Student: How does a binder grip a helical surface that has glutamates crowded on one side, arginines on the other and a tryptophan between them? The target is a nucleotide pyrophosphohydrolase from Candidatus Thermoplasmatota, and the binder is a nanobody, numbered sequentially along its chain.

Target: MRISEAQRLIREMYFQRDRARGLLGTYLWFIEEVGELAEAMREGEGMEEEFADVLAWLLSLANLVGVDVEGAFLSKYYDKAPGRS

Starting nanobody: QVQLVESGGGLVQAGGSLRLSCAASGRGFSRYNMAWFRQAPGKEREFVAAVRRDGSTEYADSVKGRFTISRDNAKNTVFLQMNSLKPEDTAVYYCAAIGPYAPTFSEFFVDYWGQGTQVTVSS

Predicted complex (target, then binder):
Amino acid sequence: MRISEAQRLIREMYFQRDRARGLLGTYLWFIEEVGELAEAMREGEGMEEEFADVLAWLLSLANLVGVDVEGAFLSKYYDKAPGRS
Amino acid sequence: QVQLVESGGGLVQAGGSLRLSCAASGRGFSRYNMAWFRQAPGKEREFVAAVRRDGSTEYADSVKGRFTISRDNAKNTVFLQMNSLKPEDTAVYYCAAIGPYAPTFSEFFVDYWGQGTQVTVSS
Repeated sequence: MRISEAQRLIREMYFQRDRARGLLGTYLWFIEEVGELAEAMREGEGMEEEFADVLAWLLSLANLVGVDVEGAFLSKYYDKAPGRS
Repeated sequence: QVQLVESGGGLVQAGGSLRLSCAASGRGFSRYNMAWFRQAPGKEREFVAAVRRDGSTEYADSVKGRFTISRDNAKNTVFLQMNSLKPEDTAVYYCAAIGPYAPTFSEFFVDYWGQGTQVTVSS
């Protein structure tokens, strides 16, 4: 699955709720989910689920502000790939 | 992910009491606002009561003074004490977990639902 496909999936599932909650509320919940990932890493269990949650919330934020995450990532990091000229 | 299981439902005479329990499993119970909803036959599911993660509570007008919601974060459990029950309280009662930044306690914002427990109040 591409990042853009995951972002579209998250938009289909959550955009209306995220918009109703608002950008600040969605951002605050995202930060708490990052904290949950940190806790899972400290405990040595549950990391896979928390990584998925953190990614999903990041994509939700991107949808609210209109950022194409895959495009932004490629634009920033593609020039570091071997063989590009 | 949170899994929710309700218990304590049953048949009770009008004026009686029941105590519902909702056992939560999985990570992060203490970070959620917890709520009870109910659905009577042929009706839409409606909000009953909520207890926020900070302990503050909110009640539907139809149950204020009769129902008390509480939570025990050490046991990952939510309770609904229902007193002075009326036939109109007959419904399936659902436990729900709602993120703390949702603007209202509507079912639209519920992240996780329990399977429900039947409460029947006879006259």

Tutor: It has to suit opposite charges and a greasy surface at once. At the start, CDR1 faces the acidic side, while CDR3 reaches across target W29 toward R17. All structures and binding outcomes here are computed predictions, not measurements.

Student: Where does the D111→F candidate land relative to the starting design?

Tutor: Far below it, as predicted. Binder D111 in CDR3 forms a salt bridge with target R17, and with phenylalanine no reliable pose emerges. A bulky, uncharged ring probably suits this basic patch poorly.

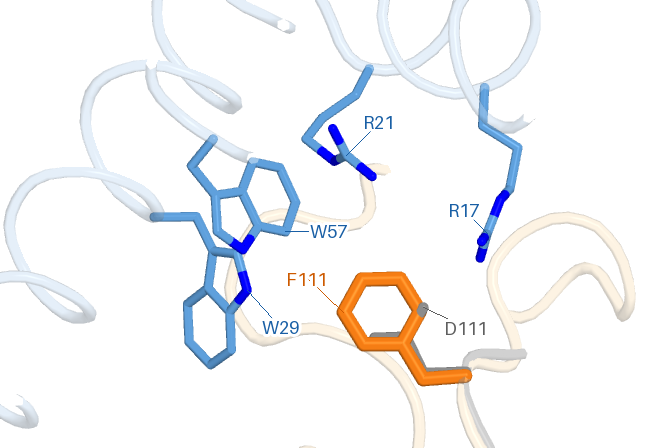
D111→F overlaid on the earlier pose near target R17, R21, W29 and W57, with the old side chain gray, the new one orange and target residues blue. These views use one predicted model apiece and draw its polar contacts as dashes; only those that persist from model to model count as bonds in the text.

Student: Tell me if A102→D compromises binding.

Tutor: No, predicted binding is about the same. In CDR3, alanine only grazes target R21, whereas aspartate forms a salt bridge with it. The cost of stripping water from the charges may cancel the gain. The working design keeps alanine.

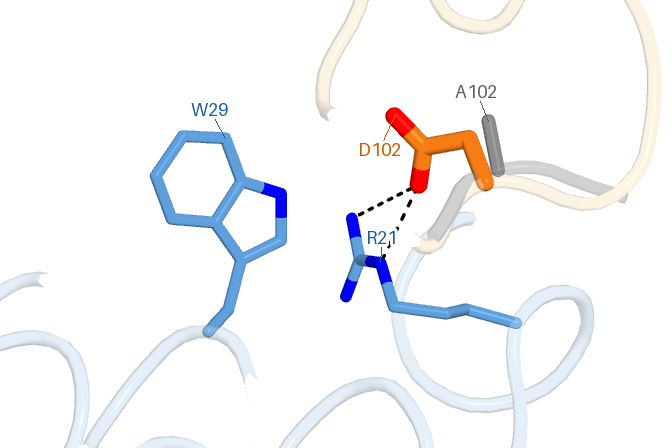
A102→D beside target R21 and W29.

Student: Predict the consequence of Y101→L for target engagement.

Tutor: Probably much weaker engagement. This CDR3 tyrosine lies against target R21, G25, L28, W29 and E32, and hydrogen-bonds to E32. Leucine has neither the flat ring nor the hydroxyl, which may be why the complex becomes uncertain.

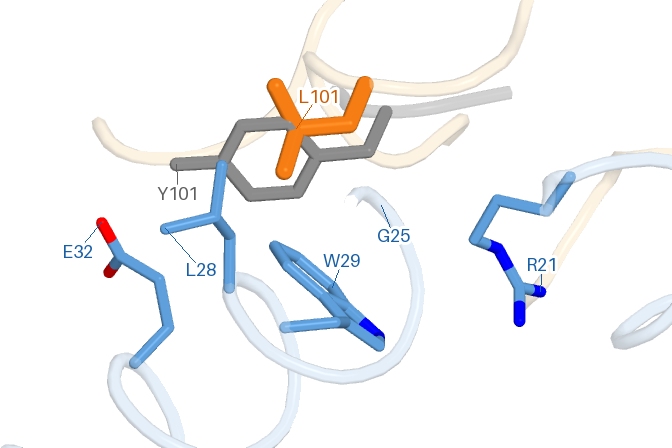
Y101→L among target R21, G25, L28, W29 and E32.

Student: Where does R31→I land?

Tutor: Far below the working design in the predictions. Binder R31 in CDR1 rests on target W29 and E36 and forms salt bridges with E32, E33 and E36. Isoleucine yields no dependable pose, presumably because it cannot pair with that acidic cluster.

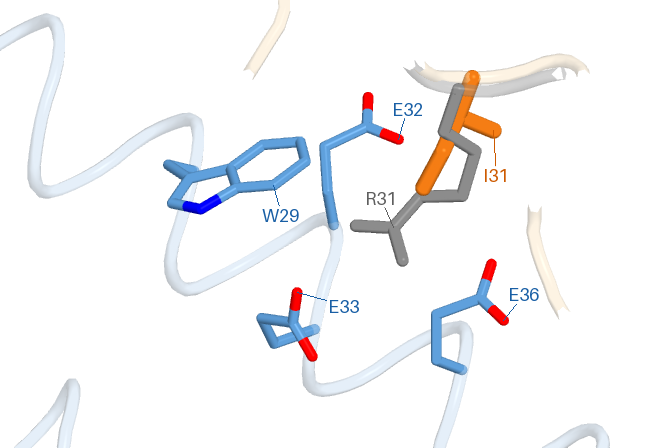
R31→I near target W29, E32, E33 and E36.

Student: Does F108→P compromise binding?

Tutor: Yes, predicted binding suffers badly. This CDR3 phenylalanine leans on target Q16 and R17, and with proline the binder has no convincing placement. Proline removes the aromatic surface and may also distort the loop.

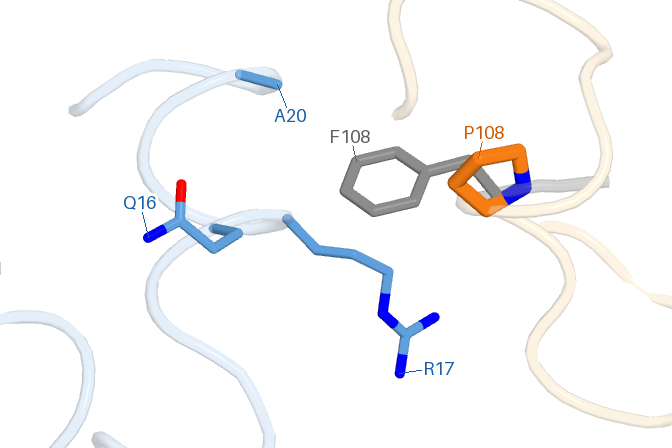
F108→P overlaid on the earlier pose near target Q16, R17 and A20.

Student: What should G28→K + V110→A + D111→E do to engagement?

Tutor: Probably strengthen it. In CDR1, G28 has no lasting contact, while lysine forms salt bridges with target E33, E50 and D53. In CDR3, A110 keeps valine's backbone hydrogen bond to target R17, and F108 gains one. E111 gives up aspartate's salt bridge and just brushes target R17, R21 and W29. The lysine is a plausible contributor, but the edits arrive together, so none can take the credit. All three enter the working design.

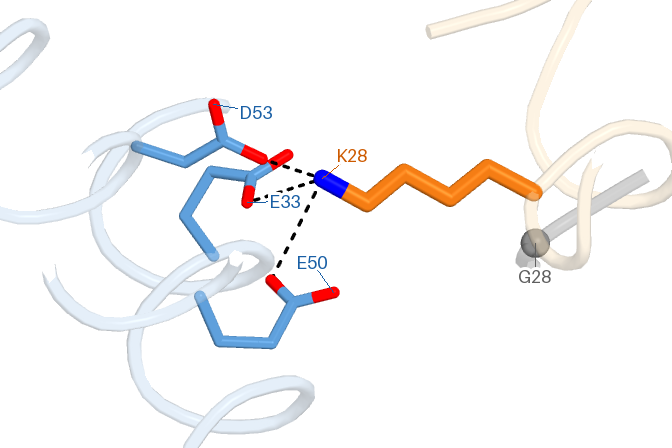
G28→K with target E33, E50 and D53.

Student: Where does Y32→E land against this working design?

Tutor: Far lower, by prediction. Binder Y32 in CDR1 sits against target W29, and glutamate leaves the pose unresolved. It likely loses ring packing while bringing negative charge toward an already acidic surface.

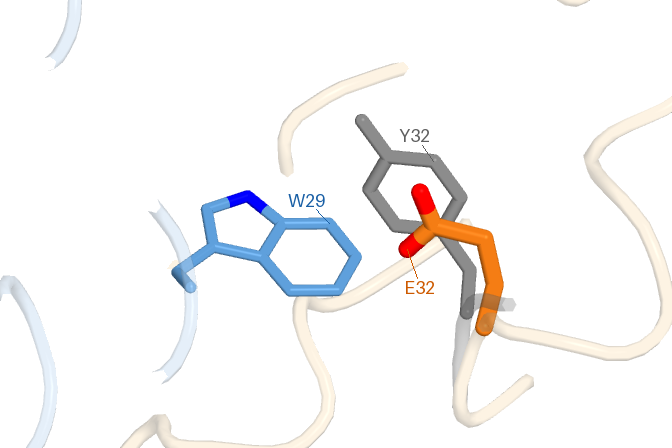
Y32→E beside target W29.

Student: Tell me if R27→P + R31→F + Y101→F compromises binding.

Tutor: Yes, severely in the prediction, with no trustworthy pose. The candidate removes binder R27's salt bridges to target E36, E43 and E50, R31's to E32, E33 and E36, and the Y101 hydroxyl that bonds to E32. With so much changed, the hydroxyl's own worth stays unknown.

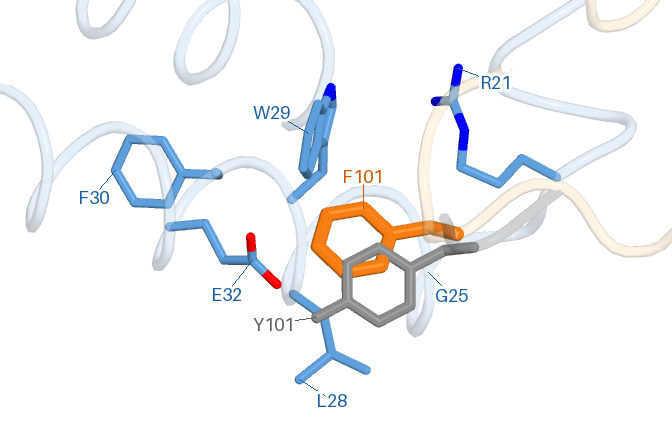
Y101→F overlaid on the earlier pose near target R21, G25, L28, W29, F30 and E32.

Student: Predict the consequence of G99→I.

Tutor: Probably stronger engagement. This CDR3 glycine makes no persistent contact, but isoleucine nestles against target R21, W29 and W57, apparently filling vacant space with nonpolar surface. Binder E111 now packs against target R17 and forms a salt bridge with it, while binder R27 loses its bridge to E36. The working design takes I99.

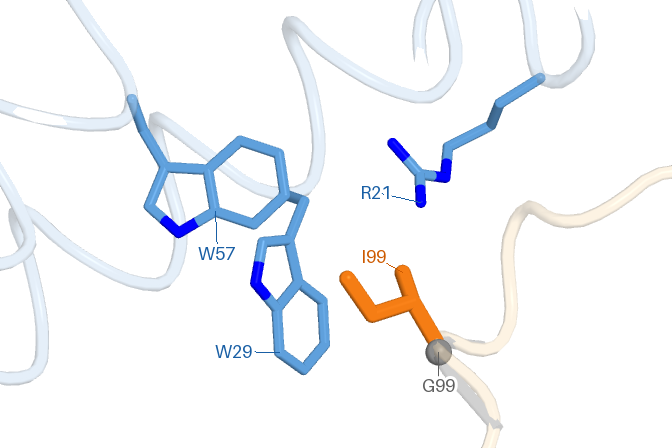
G99→I among target R21, W29 and W57.

Student: Where does F108→S land?

Tutor: Far below the working design, as modelled. Binder F108 covers target Q16 and R17, and its backbone bonds to R17. Serine could offer the same backbone bond, yet no firm pose appears. Taken with proline, that suggests the large side chain matters.

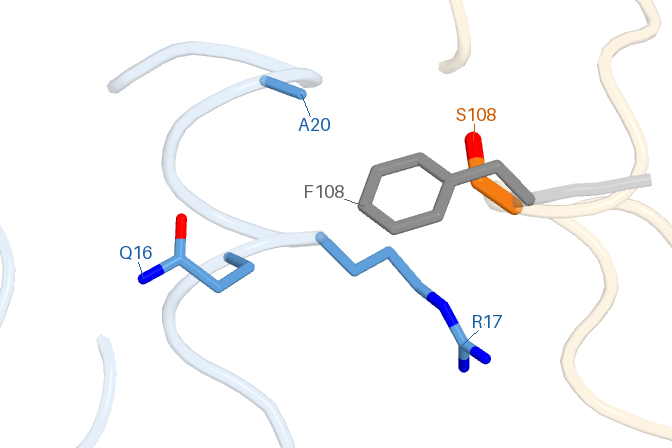
F108→S overlaid on the earlier pose near target Q16, R17 and A20.

Student: With I99 in place, does Y101→L compromise binding?

Tutor: Yes, the predicted loss is again large, and the pose uncertain. The added packing nearby does not seem to replace tyrosine's fit over target G25, L28 and W29 or its bond to E32.

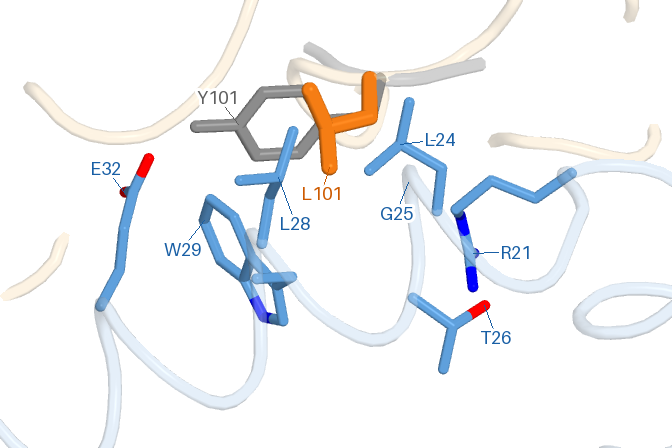
Y101→L overlaid on the earlier pose near target R21, G25, L28, W29 and E32.

Student: What do you expect from R27→Y + F109→L + E111→I?

Tutor: Probably much weaker engagement. Beforehand, binder R27 pairs with target E43, F109 in CDR3 packs against R17, A20 and R21, and E111 pairs with R17 and R21. Afterward, no pose is credible. Losing charge on both sides could explain it, as could losing the ring.

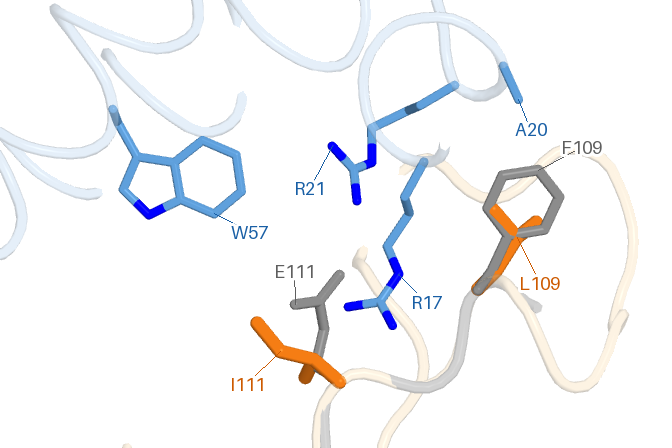
F109→L + E111→I overlaid on the earlier pose near target R17, A20, R21 and W57.

Student: Where does Y101→K land?

Tutor: Far lower in the predictions, without a settled pose. Lysine could in principle pair with target E32, but it lacks a ring to lay over G25 and W29, and its charge would sit near R21. As with leucine, shape seems to matter.

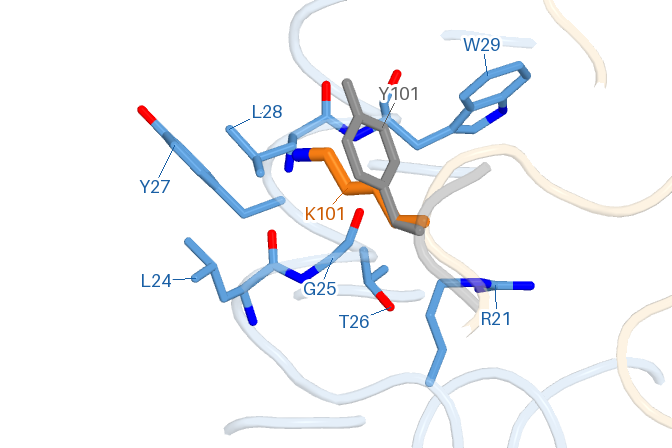
Y101→K overlaid on the earlier pose near target R21, G25, L28 and W29.

Student: Tell me if Y32→I + Y101→L + F109→L compromises binding.

Tutor: Yes, predicted binding drops sharply and no clear pose remains. Branched side chains replace binder rings that contact target W29, the surface around G25, and the stretch from R17 to R21. Y101→L is damaging alone, so this says little about the other two edits.

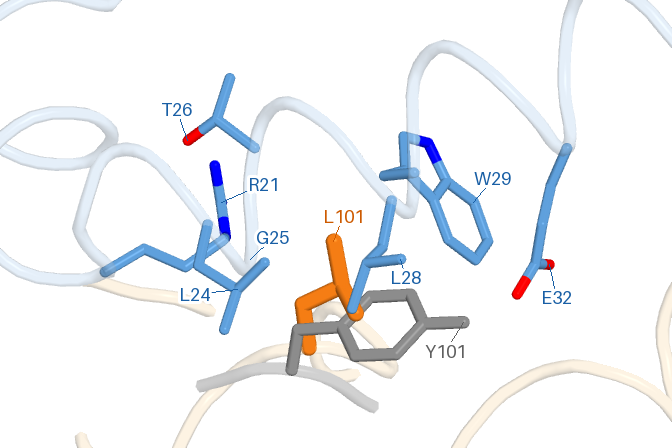
Y101→L overlaid on the earlier pose near target R21, G25, L28, W29 and E32.

Student: Predict the consequence of Y101→R + F108→D + E111→N.

Tutor: Probably far weaker engagement, with the binder's placement in doubt. The rings against target W29 and Q16 are gone, as is the binder's charge pairing from position 111 to target R17 and R21. The new charges apparently do not compensate, though the individual effects cannot be separated.

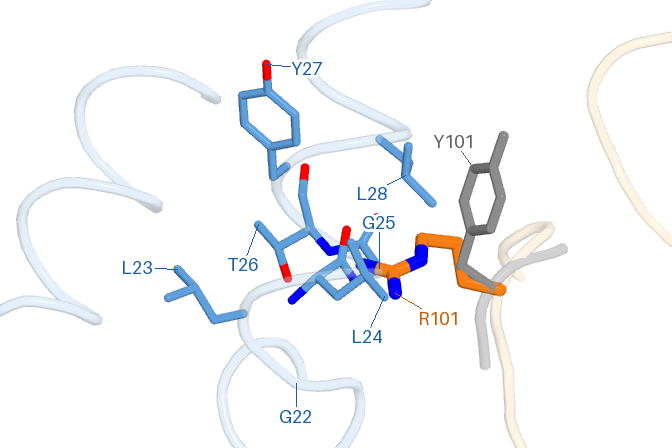
Y101→R overlaid on the earlier pose near target G22, L24, G25 and L28.

Student: Where does S30→R land?

Tutor: Above the working design, by prediction, so it is kept. Neither serine nor arginine at this CDR1 position holds a contact with the target, and binder R31 loses its salt bridge to target E36. The contacts do not explain the gain; longer-range attraction to the acidic surface is only a guess.

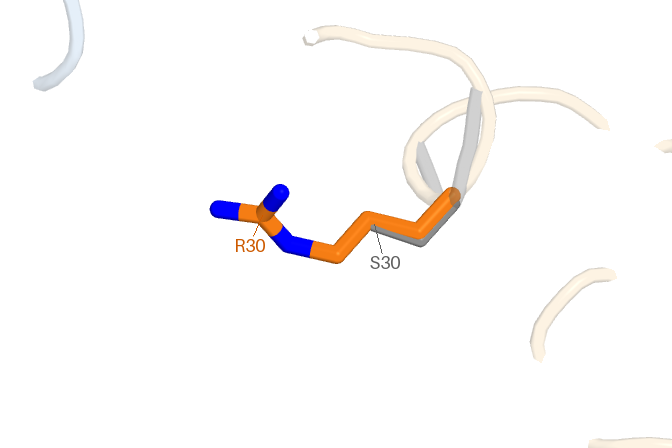
S30→R, with no target residue close enough to be drawn.

Student: Which design is best overall?

Tutor: The one carrying G28→K + S30→R + G99→I + V110→A + D111→E. Its predicted binding is far better than the start's, although the modelled interface is only moderately certain.

Final nanobody: QVQLVESGGGLVQAGGSLRLSCAASGRKFRRYNMAWFRQAPGKEREFVAAVRRDGSTEYADSVKGRFTISRDNAKNTVFLQMNSLKPEDTAVYYCAAIIPYAPTFSEFFAEYWGQGTQVTVSS

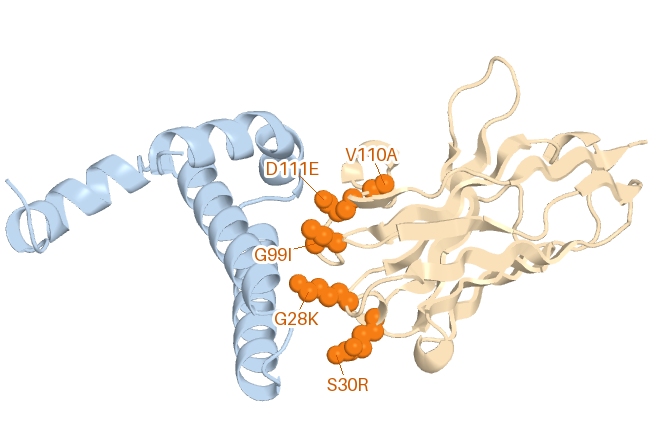
The final complex, with the target pale blue, the binder pale orange and side chains that differ from the start as orange spheres.

Student: So what does this target want from a binder?

Tutor: The predictions favor positive charge facing the acidic side. Binder R31 pairs with target E32 and E33, K28 with E33, E50 and D53, R27 with E50, and R53 in CDR2 with E32. Of these, only R31 is edited alone.

Around target W29, they favor close packing from binder Y32, I99, P100 and Y101, with Y101 also hydrogen-bonding to target E32. On the basic side, they favor binder F108 and F109 lying along target Q16 to R21, backbone bonds to R17, and an acidic residue at binder position 111.

They disfavor replacing the rings at binder positions 101 and 108 with nonaromatic side chains, or putting an acid at 32, isoleucine at 31 or phenylalanine at 111. An extra salt bridge, as at 102, need not improve predicted binding.